User: The target is an SMI1/KNR4 family protein from bacteria: MGYNLEILNTSQVFADKKYLKEFKFANGKSFPHSYQSFATQFGWGRVLNNYLIYIPLNPQFHDSWQNAREHIKSIYMNDIDEYIDYYPDESLNLMKRMEPFAKSESGYYLFWDIYSEDSPNEFNIYATDFVGDIYLLGKDLFEVFYNLTNDTKILKECFNRTPWPKTFEGFTSIY
The starting antibody Fv is: VH: QITLKESGPTLVKPTQTLTLTCTVSGFSLTKYGVHWIRQPPGKALEWLGVIYKNGYTRYNAAFMSRLTITKDNSKNQVVLTMNNMDPVDTATYYCARSEPGNRQFTYWGQGTLVTVSS VL: DIQMTQSPSSLSASVGDRVTITCKASQDIYKSLAWYQQKPGKAPKLLIYDRYIRATGVPDRFSGSGYGTDFTFTISSLQPEDIATYFCQQGNRFPYTFGQGTKLEIK

Modelled complex:
Amino acid sequence: MGYNLEILNTSQVFADKKYLKEFKFANGKSFPHSYQSFATQFGWGRVLNNYLIYIPLNPQFHDSWQNAREHIKSIYMNDIDEYIDYYPDESLNLMKRMEPFAKSESGYYLFWDIYSEDSPNEFNIYATDFVGDIYLLGKDLFEVFYNLTNDTKILKECFNRTPWPKTFEGFTSIY
Amino acid sequence: QITLKESGPTLVKPTQTLTLTCTVSGFSLTKYGVHWIRQPPGKALEWLGVIYKNGYTRYNAAFMSRLTITKDNSKNQVVLTMNNMDPVDTATYYCARSEPGNRQFTYWGQGTLVTVSS
Amino acid sequence: DIQMTQSPSSLSASVGDRVTITCKASQDIYKSLAWYQQKPGKAPKLLIYDRYIRATGVPDRFSGSGYGTDFTFTISSLQPEDIATYFCQQGNRFPYTFGQGTKLEIK
């Protein structure tokens, strides 16, 4: 089941359903169902006029989830000693096991806690800027979209702004 | 609406300490970090350092021994202090803002030329 | 520190021409590359980040591509107001570093 977004432009780049169903993280878990639904229903594009949600594609494409994931992890690992001063130990432990999947144009990275069990077939979703913030945004991707596009407690407390628009702008090419 | 403006002396003698102030408007220093970047005449930009929203600082190692960045959130001011100035430090000094986790600079001040000479 | 080498150092072109500038990093910077325009006496203006994403208000004639160490900036149809110096910048590792610049002139 998806989330109602106004389609400003249809994507030409979609994730492969077979890959989405068959992929396993190191802990044996599959991609969360809300992410699979997003990646096949909407594809590669700009969501909420602020977020780039990486989807799994041919690994030769640098904006594939596979490549983006590794690059985001490398940013964290390159600067890990600097992060010790920003975060308490519990948050650092969470960030060490992060599985990133999105970047916001407002300076945040979204990641899964793949060890969370709060919802069946879903992972808790966090946002971090790597400079002191770590926010729990929701328990699945569509809950996150709801929380960011409505006047919710999470939107106010985490970002203190008006809701992002309920839009999707698909991209016609990939790099 | 979002602005940054550098102010301070335009002429400094060798060995003196440079102090520059960046005054910001249209955003809170409790939400955004501010970077200092300089450009020697006719040369590439050089990133000097940053003060993040939580007060943590990071400096370019080449300048770390003589560079300090501080801020006053209530005054909307970020202060660059650079000790032991030398004629090679003659440059236009900019303050700039990025989005929190971003590594490129969307907003720049107009810059201030600082000349270091006897 | 990561060295950023731009090519060419200067360039002359006519209005309507396609202009290409390259930037090479001394080590892998993945997608963390930005392009700036700087006019004489002005601060740099961000045009492109993450190698190909245009900043707000930047015309479609400006584009970028590349990954890893080799990057390209293109103006598809040069306009008179595009006279400036153009710089690349890597954001993958501290310290952030900039190219020496490419001075673009109109014939």
How does it sit?

Model: Numbering is sequential within each chain; H: and L: mark heavy and light residues, and target residues are unprefixed. CDR-H3 lies along S106 and G107, while CDR-H2 meets Y86, V131, D129 and D133. Two heavy-chain arginines pair with helical D79, and the light chain covers D63, H71 and K103. All structures and binding effects here are computed predictions, not experimental results.

User: What do H:G101K and H:N102Q do?

Model: In CDR-H3, H:G101 hydrogen-bonds to G107, backbone to backbone, and H:N102 grazes that stretch. The pair is predicted to be severely damaging. No reliable pose emerges; such a close approach may leave no room for lysine.

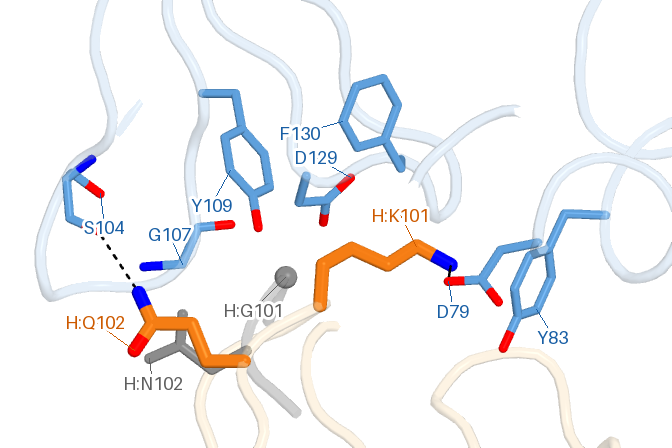
H:G101K and H:N102Q near S104 and G107, with old side chains gray, new ones orange and target residues blue. These views use one predicted model apiece and draw its polar contacts as dashes; a bond that most other predictions lack is treated as absent in the text.

User: And H:G101R with L:Y52H?

Model: Besides that glycine, this replaces a CDR-L2 tyrosine that hydrogen-bonds to D63 and rests against Y175. It is expected to hurt badly. The placement is uncertain, and crowding at H:101 is again plausible but not isolated.

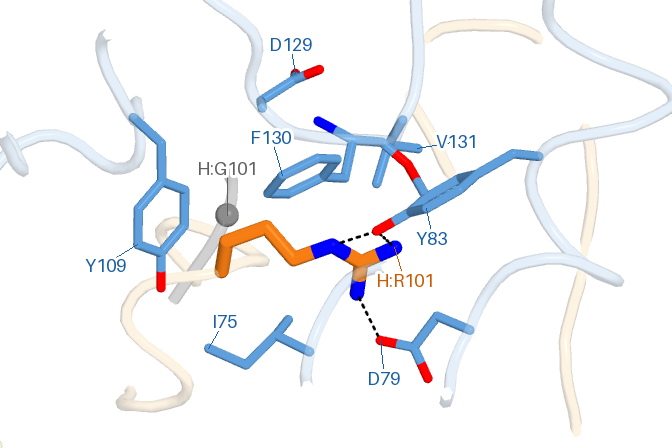
H:G101R near D79, Y83 and Y109.

User: How about H:N54L, H:E99D, L:Y30R and L:D50R?

Model: The first three originally touch Y86, S106 and H71, respectively, and L:D50 forms a salt bridge with K103. Together they are predicted to be very damaging. With no dependable pose, repulsion between L:R50 and K103 is only a guess.

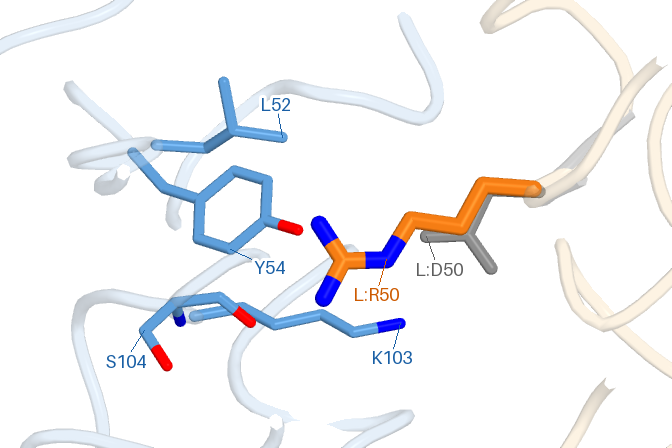
L:D50R near Y54 and K103, overlaid on the earlier pose.

User: What about H:P100N with L:I53T?

Model: H:P100 in CDR-H3 rests on D129, while L:I53 brushes R46, L52 and E105. This variant is predicted to be highly advantageous and becomes the working design. H:N100 hydrogen-bonds to the S106 backbone and lies against G107 and Y108; L:T53 makes no lasting contact. Satisfying exposed backbone probably outweighs losing the L:K31–D63 and L:Y49–E105 links, though neither substitution appears alone.

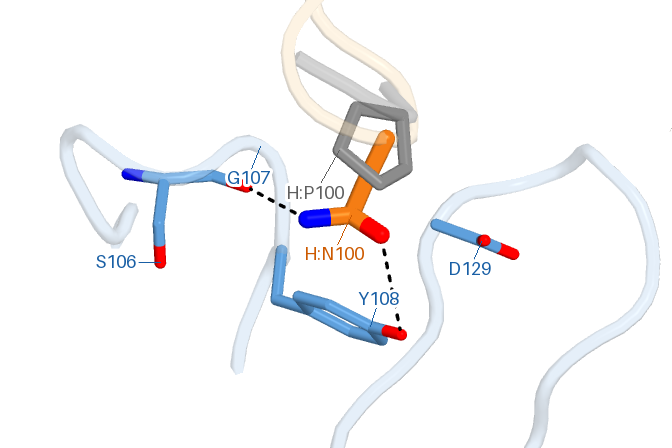
H:P100N with S106, G107, Y108 and D129.

User: How do H:N102K and L:R51T fare?

Model: H:N102 now hydrogen-bonds to the E105 backbone, and L:R51 pairs with D63. Replacing both is expected to hurt greatly. Lysine bonds to the S104 backbone but approaches positively charged K103, threonine gives up the salt bridge, and H:N100 loses its S106 bond. Any of these could contribute.

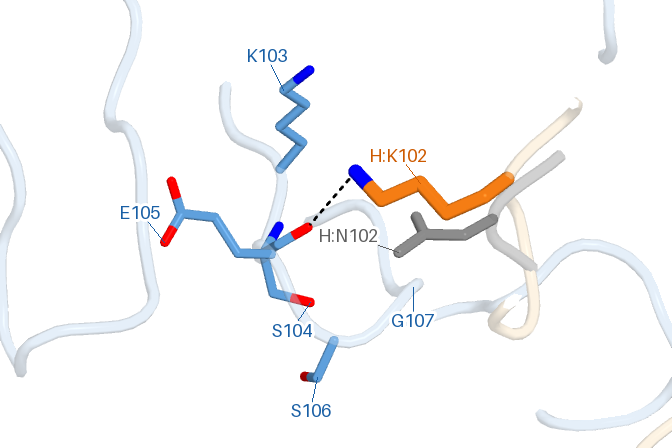
H:N102K beside target residues K103 through G107.

User: What if H:N102K comes with H:Y56P?

Model: H:Y56 in CDR-H2 lies against Y86 and bonds to the D85 backbone, while H:N102 holds E105. This combination is predicted to be severely damaging. No trustworthy pose results; proline may distort CDR-H2, and lysine may repel K103.

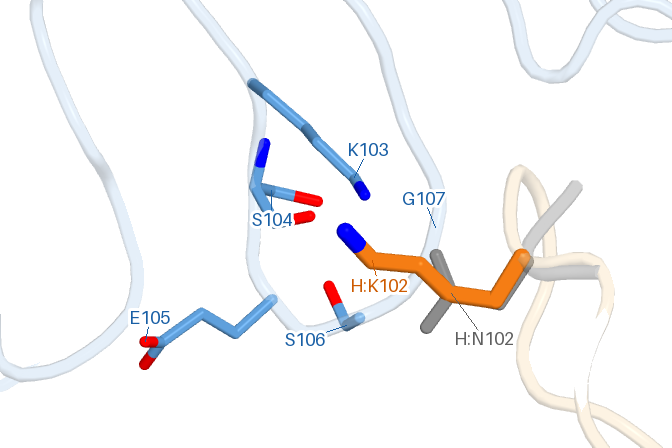
H:N102K near K103 and E105, overlaid on the earlier pose.

User: And H:K53N with H:N102E?

Model: H:K53 in CDR-H2 bridges D129 and D133, and H:N102 has its E105 bond. The variant is expected to hurt substantially. Its geometry is unresolved, but removing a positive charge beside two aspartates and adding a negative one near E105 both seem unfavorable.

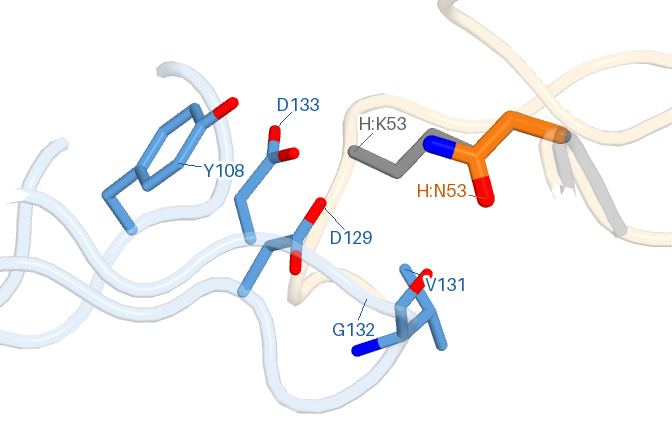
H:K53N near D129 and D133, overlaid on the earlier pose.

User: What happens with H:K53Y, H:T57K, H:N100G and L:Y52R?

Model: H:T57 has no stable partner, but the others hold the aspartate pair, S106 and D63, respectively. The set is predicted to be highly damaging. It cannot be placed reliably, perhaps because three anchors change at once.

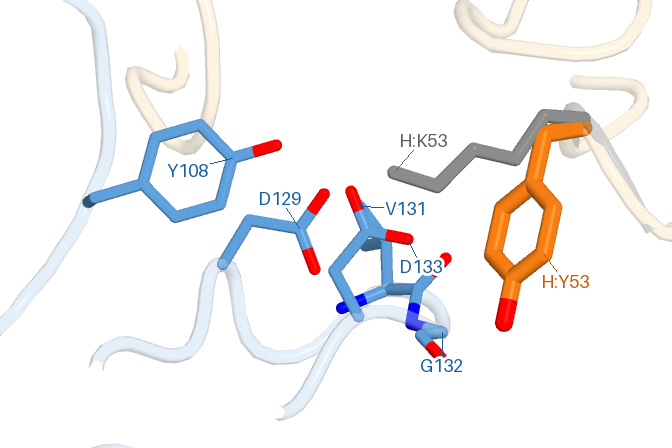
H:K53Y near Y108, D129 and D133, overlaid on the earlier pose.

User: What of H:K31D, H:E99D, H:Q104Y and L:G91D?

Model: Only H:E99 has a steady contact, with S106. These are expected to help, and all four enter the working design. H:D99 keeps that contact, H:Y104 skims E105, and the other two remain unengaged. The contacts do not explain the gain.

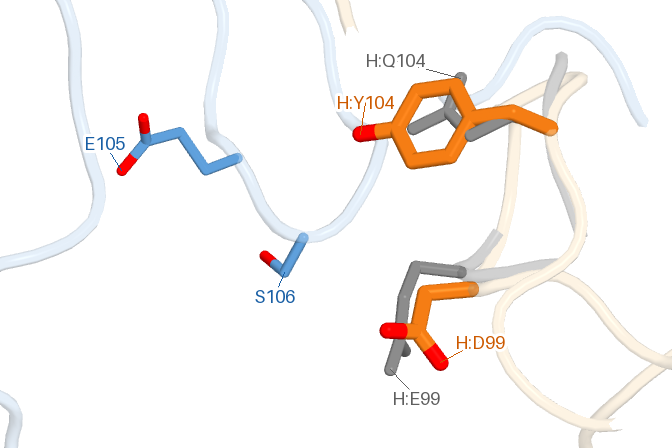
H:E99D and H:Q104Y near E105 and S106.

User: And H:T106D alone?

Model: This CDR-H3 threonine makes no lasting target contact. The substitution is predicted to be advantageous and is carried forward. Aspartate has no target partner either, while H:K53 trades its D129 salt bridge for a hydrogen bond to Y108. The effect may be indirect.

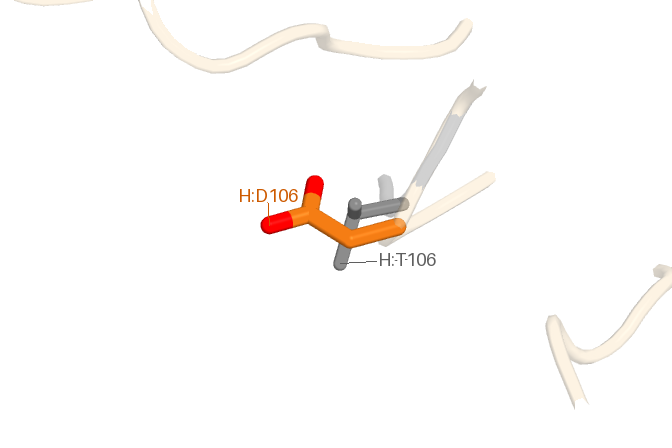
H:T106D, with no target residue close enough to draw.

User: What does H:Y56L do?

Model: The tyrosine currently leans on Y86. Leucine is predicted to be tolerated, with little change, so the working design stays. It also covers Y86, suggesting that this contact needs no aromatic ring.

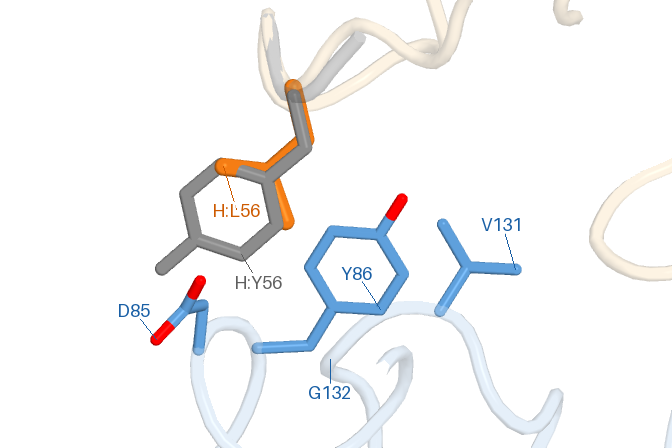
H:Y56L near D85 and Y86.

User: How about H:Y52P with L:D50Y?

Model: H:Y52 touches V131, and L:D50 pairs with K103. This is expected to hurt a great deal. Proline still meets V131 and the new tyrosine hydrogen-bonds to K103, but that charge pair is gone, as is one between H:R58 and E82. Lost salt bridges or a reshaped CDR-H2 could be responsible.

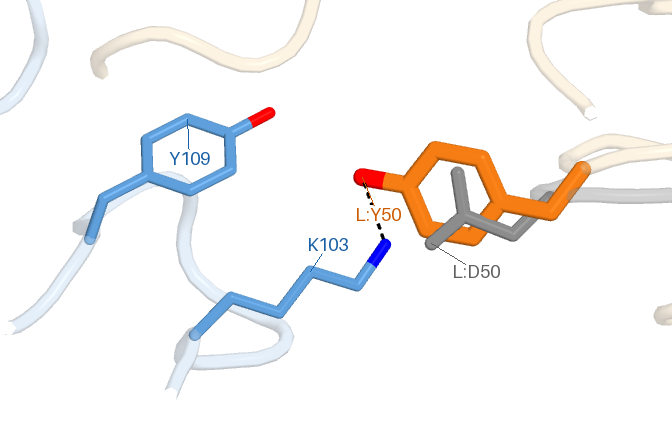
L:D50Y with K103 and Y109.

User: And H:N102H by itself?

Model: The asparagine bonds to the E105 backbone. Histidine is predicted to be strongly damaging. It keeps that bond and presses against S106 and G107, but the H:D99–S106 and L:Y49–E105 contacts disappear. A larger side chain may fit poorly here, consistent with the variants carrying glutamine, lysine or glutamate.

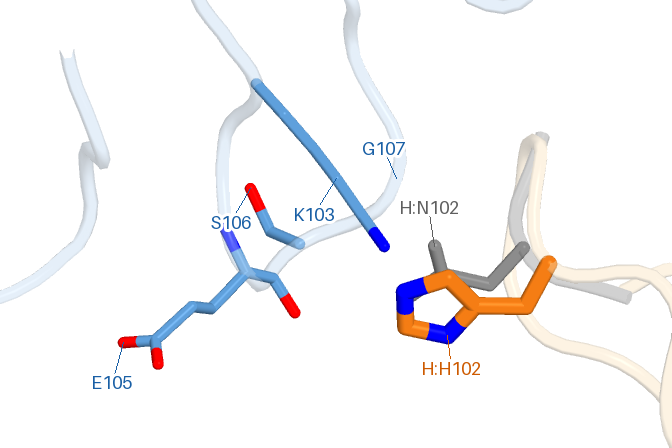
H:N102H near E105, S106 and G107.

User: What about H:Y52W with H:Y56R?

Model: These tyrosines rest on V131 and Y86, respectively. The pair is predicted to be tolerated, leaving the working design unchanged. Both contacts persist, with tryptophan hydrogen-bonding to Y86 and arginine to the D85 backbone. Losing the H:R103–D79 salt bridge may offset those additions.

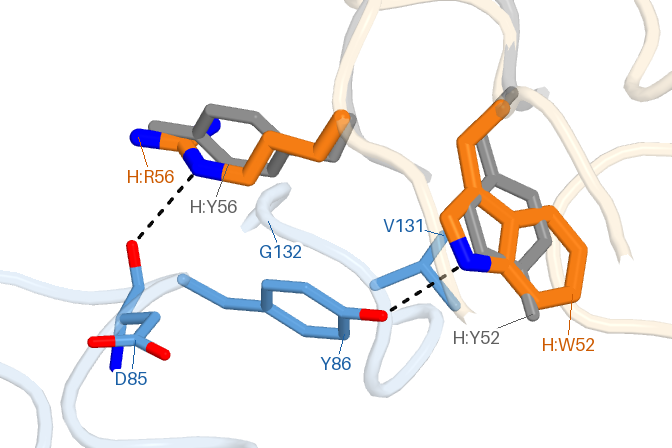
H:Y52W and H:Y56R near D85, Y86 and V131.

User: Which design is best overall?

Model: It carries H:K31D, H:E99D, H:P100N, H:Q104Y, H:T106D, L:I53T and L:G91D, and is predicted to be far better than the start, with a confidently modelled interface.
Its sequence is: VH: QITLKESGPTLVKPTQTLTLTCTVSGFSLTDYGVHWIRQPPGKALEWLGVIYKNGYTRYNAAFMSRLTITKDNSKNQVVLTMNNMDPVDTATYYCARSDNGNRYFDYWGQGTLVTVSS VL: DIQMTQSPSSLSASVGDRVTITCKASQDIYKSLAWYQQKPGKAPKLLIYDRYTRATGVPDRFSGSGYGTDFTFTISSLQPEDIATYFCQQDNRFPYTFGQGTKLEIK

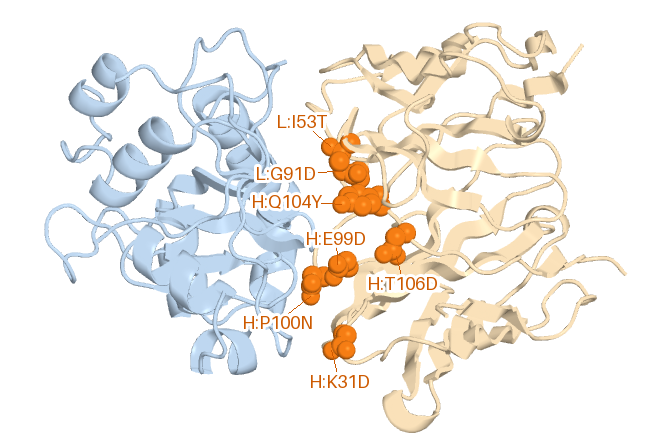
The final complex, with the target pale blue, the binder pale orange and side chains that differ from the start as orange spheres.

User: What does this target want from a binder?

Model: The predictions favor a compact CDR-H3 that hydrogen-bonds to the backbone from E105 to G107 through H:N100, H:G101 and H:N102. Around it, they favor complementary charges: H:K53 at D133, H:R58 and H:R103 at D79, L:D50 at K103 and L:R51 at D63. Aromatic side chains at H:52, L:30 and L:52 cover V131, H71 and Y175, while H:56 accepts varied side chains against Y86.

They disfavor enlarging H:N102, most clearly to histidine. Long side chains at H:101, prolines in CDR-H2 and replacement of the charged anchors also look worth avoiding, though that evidence comes only from combined substitutions.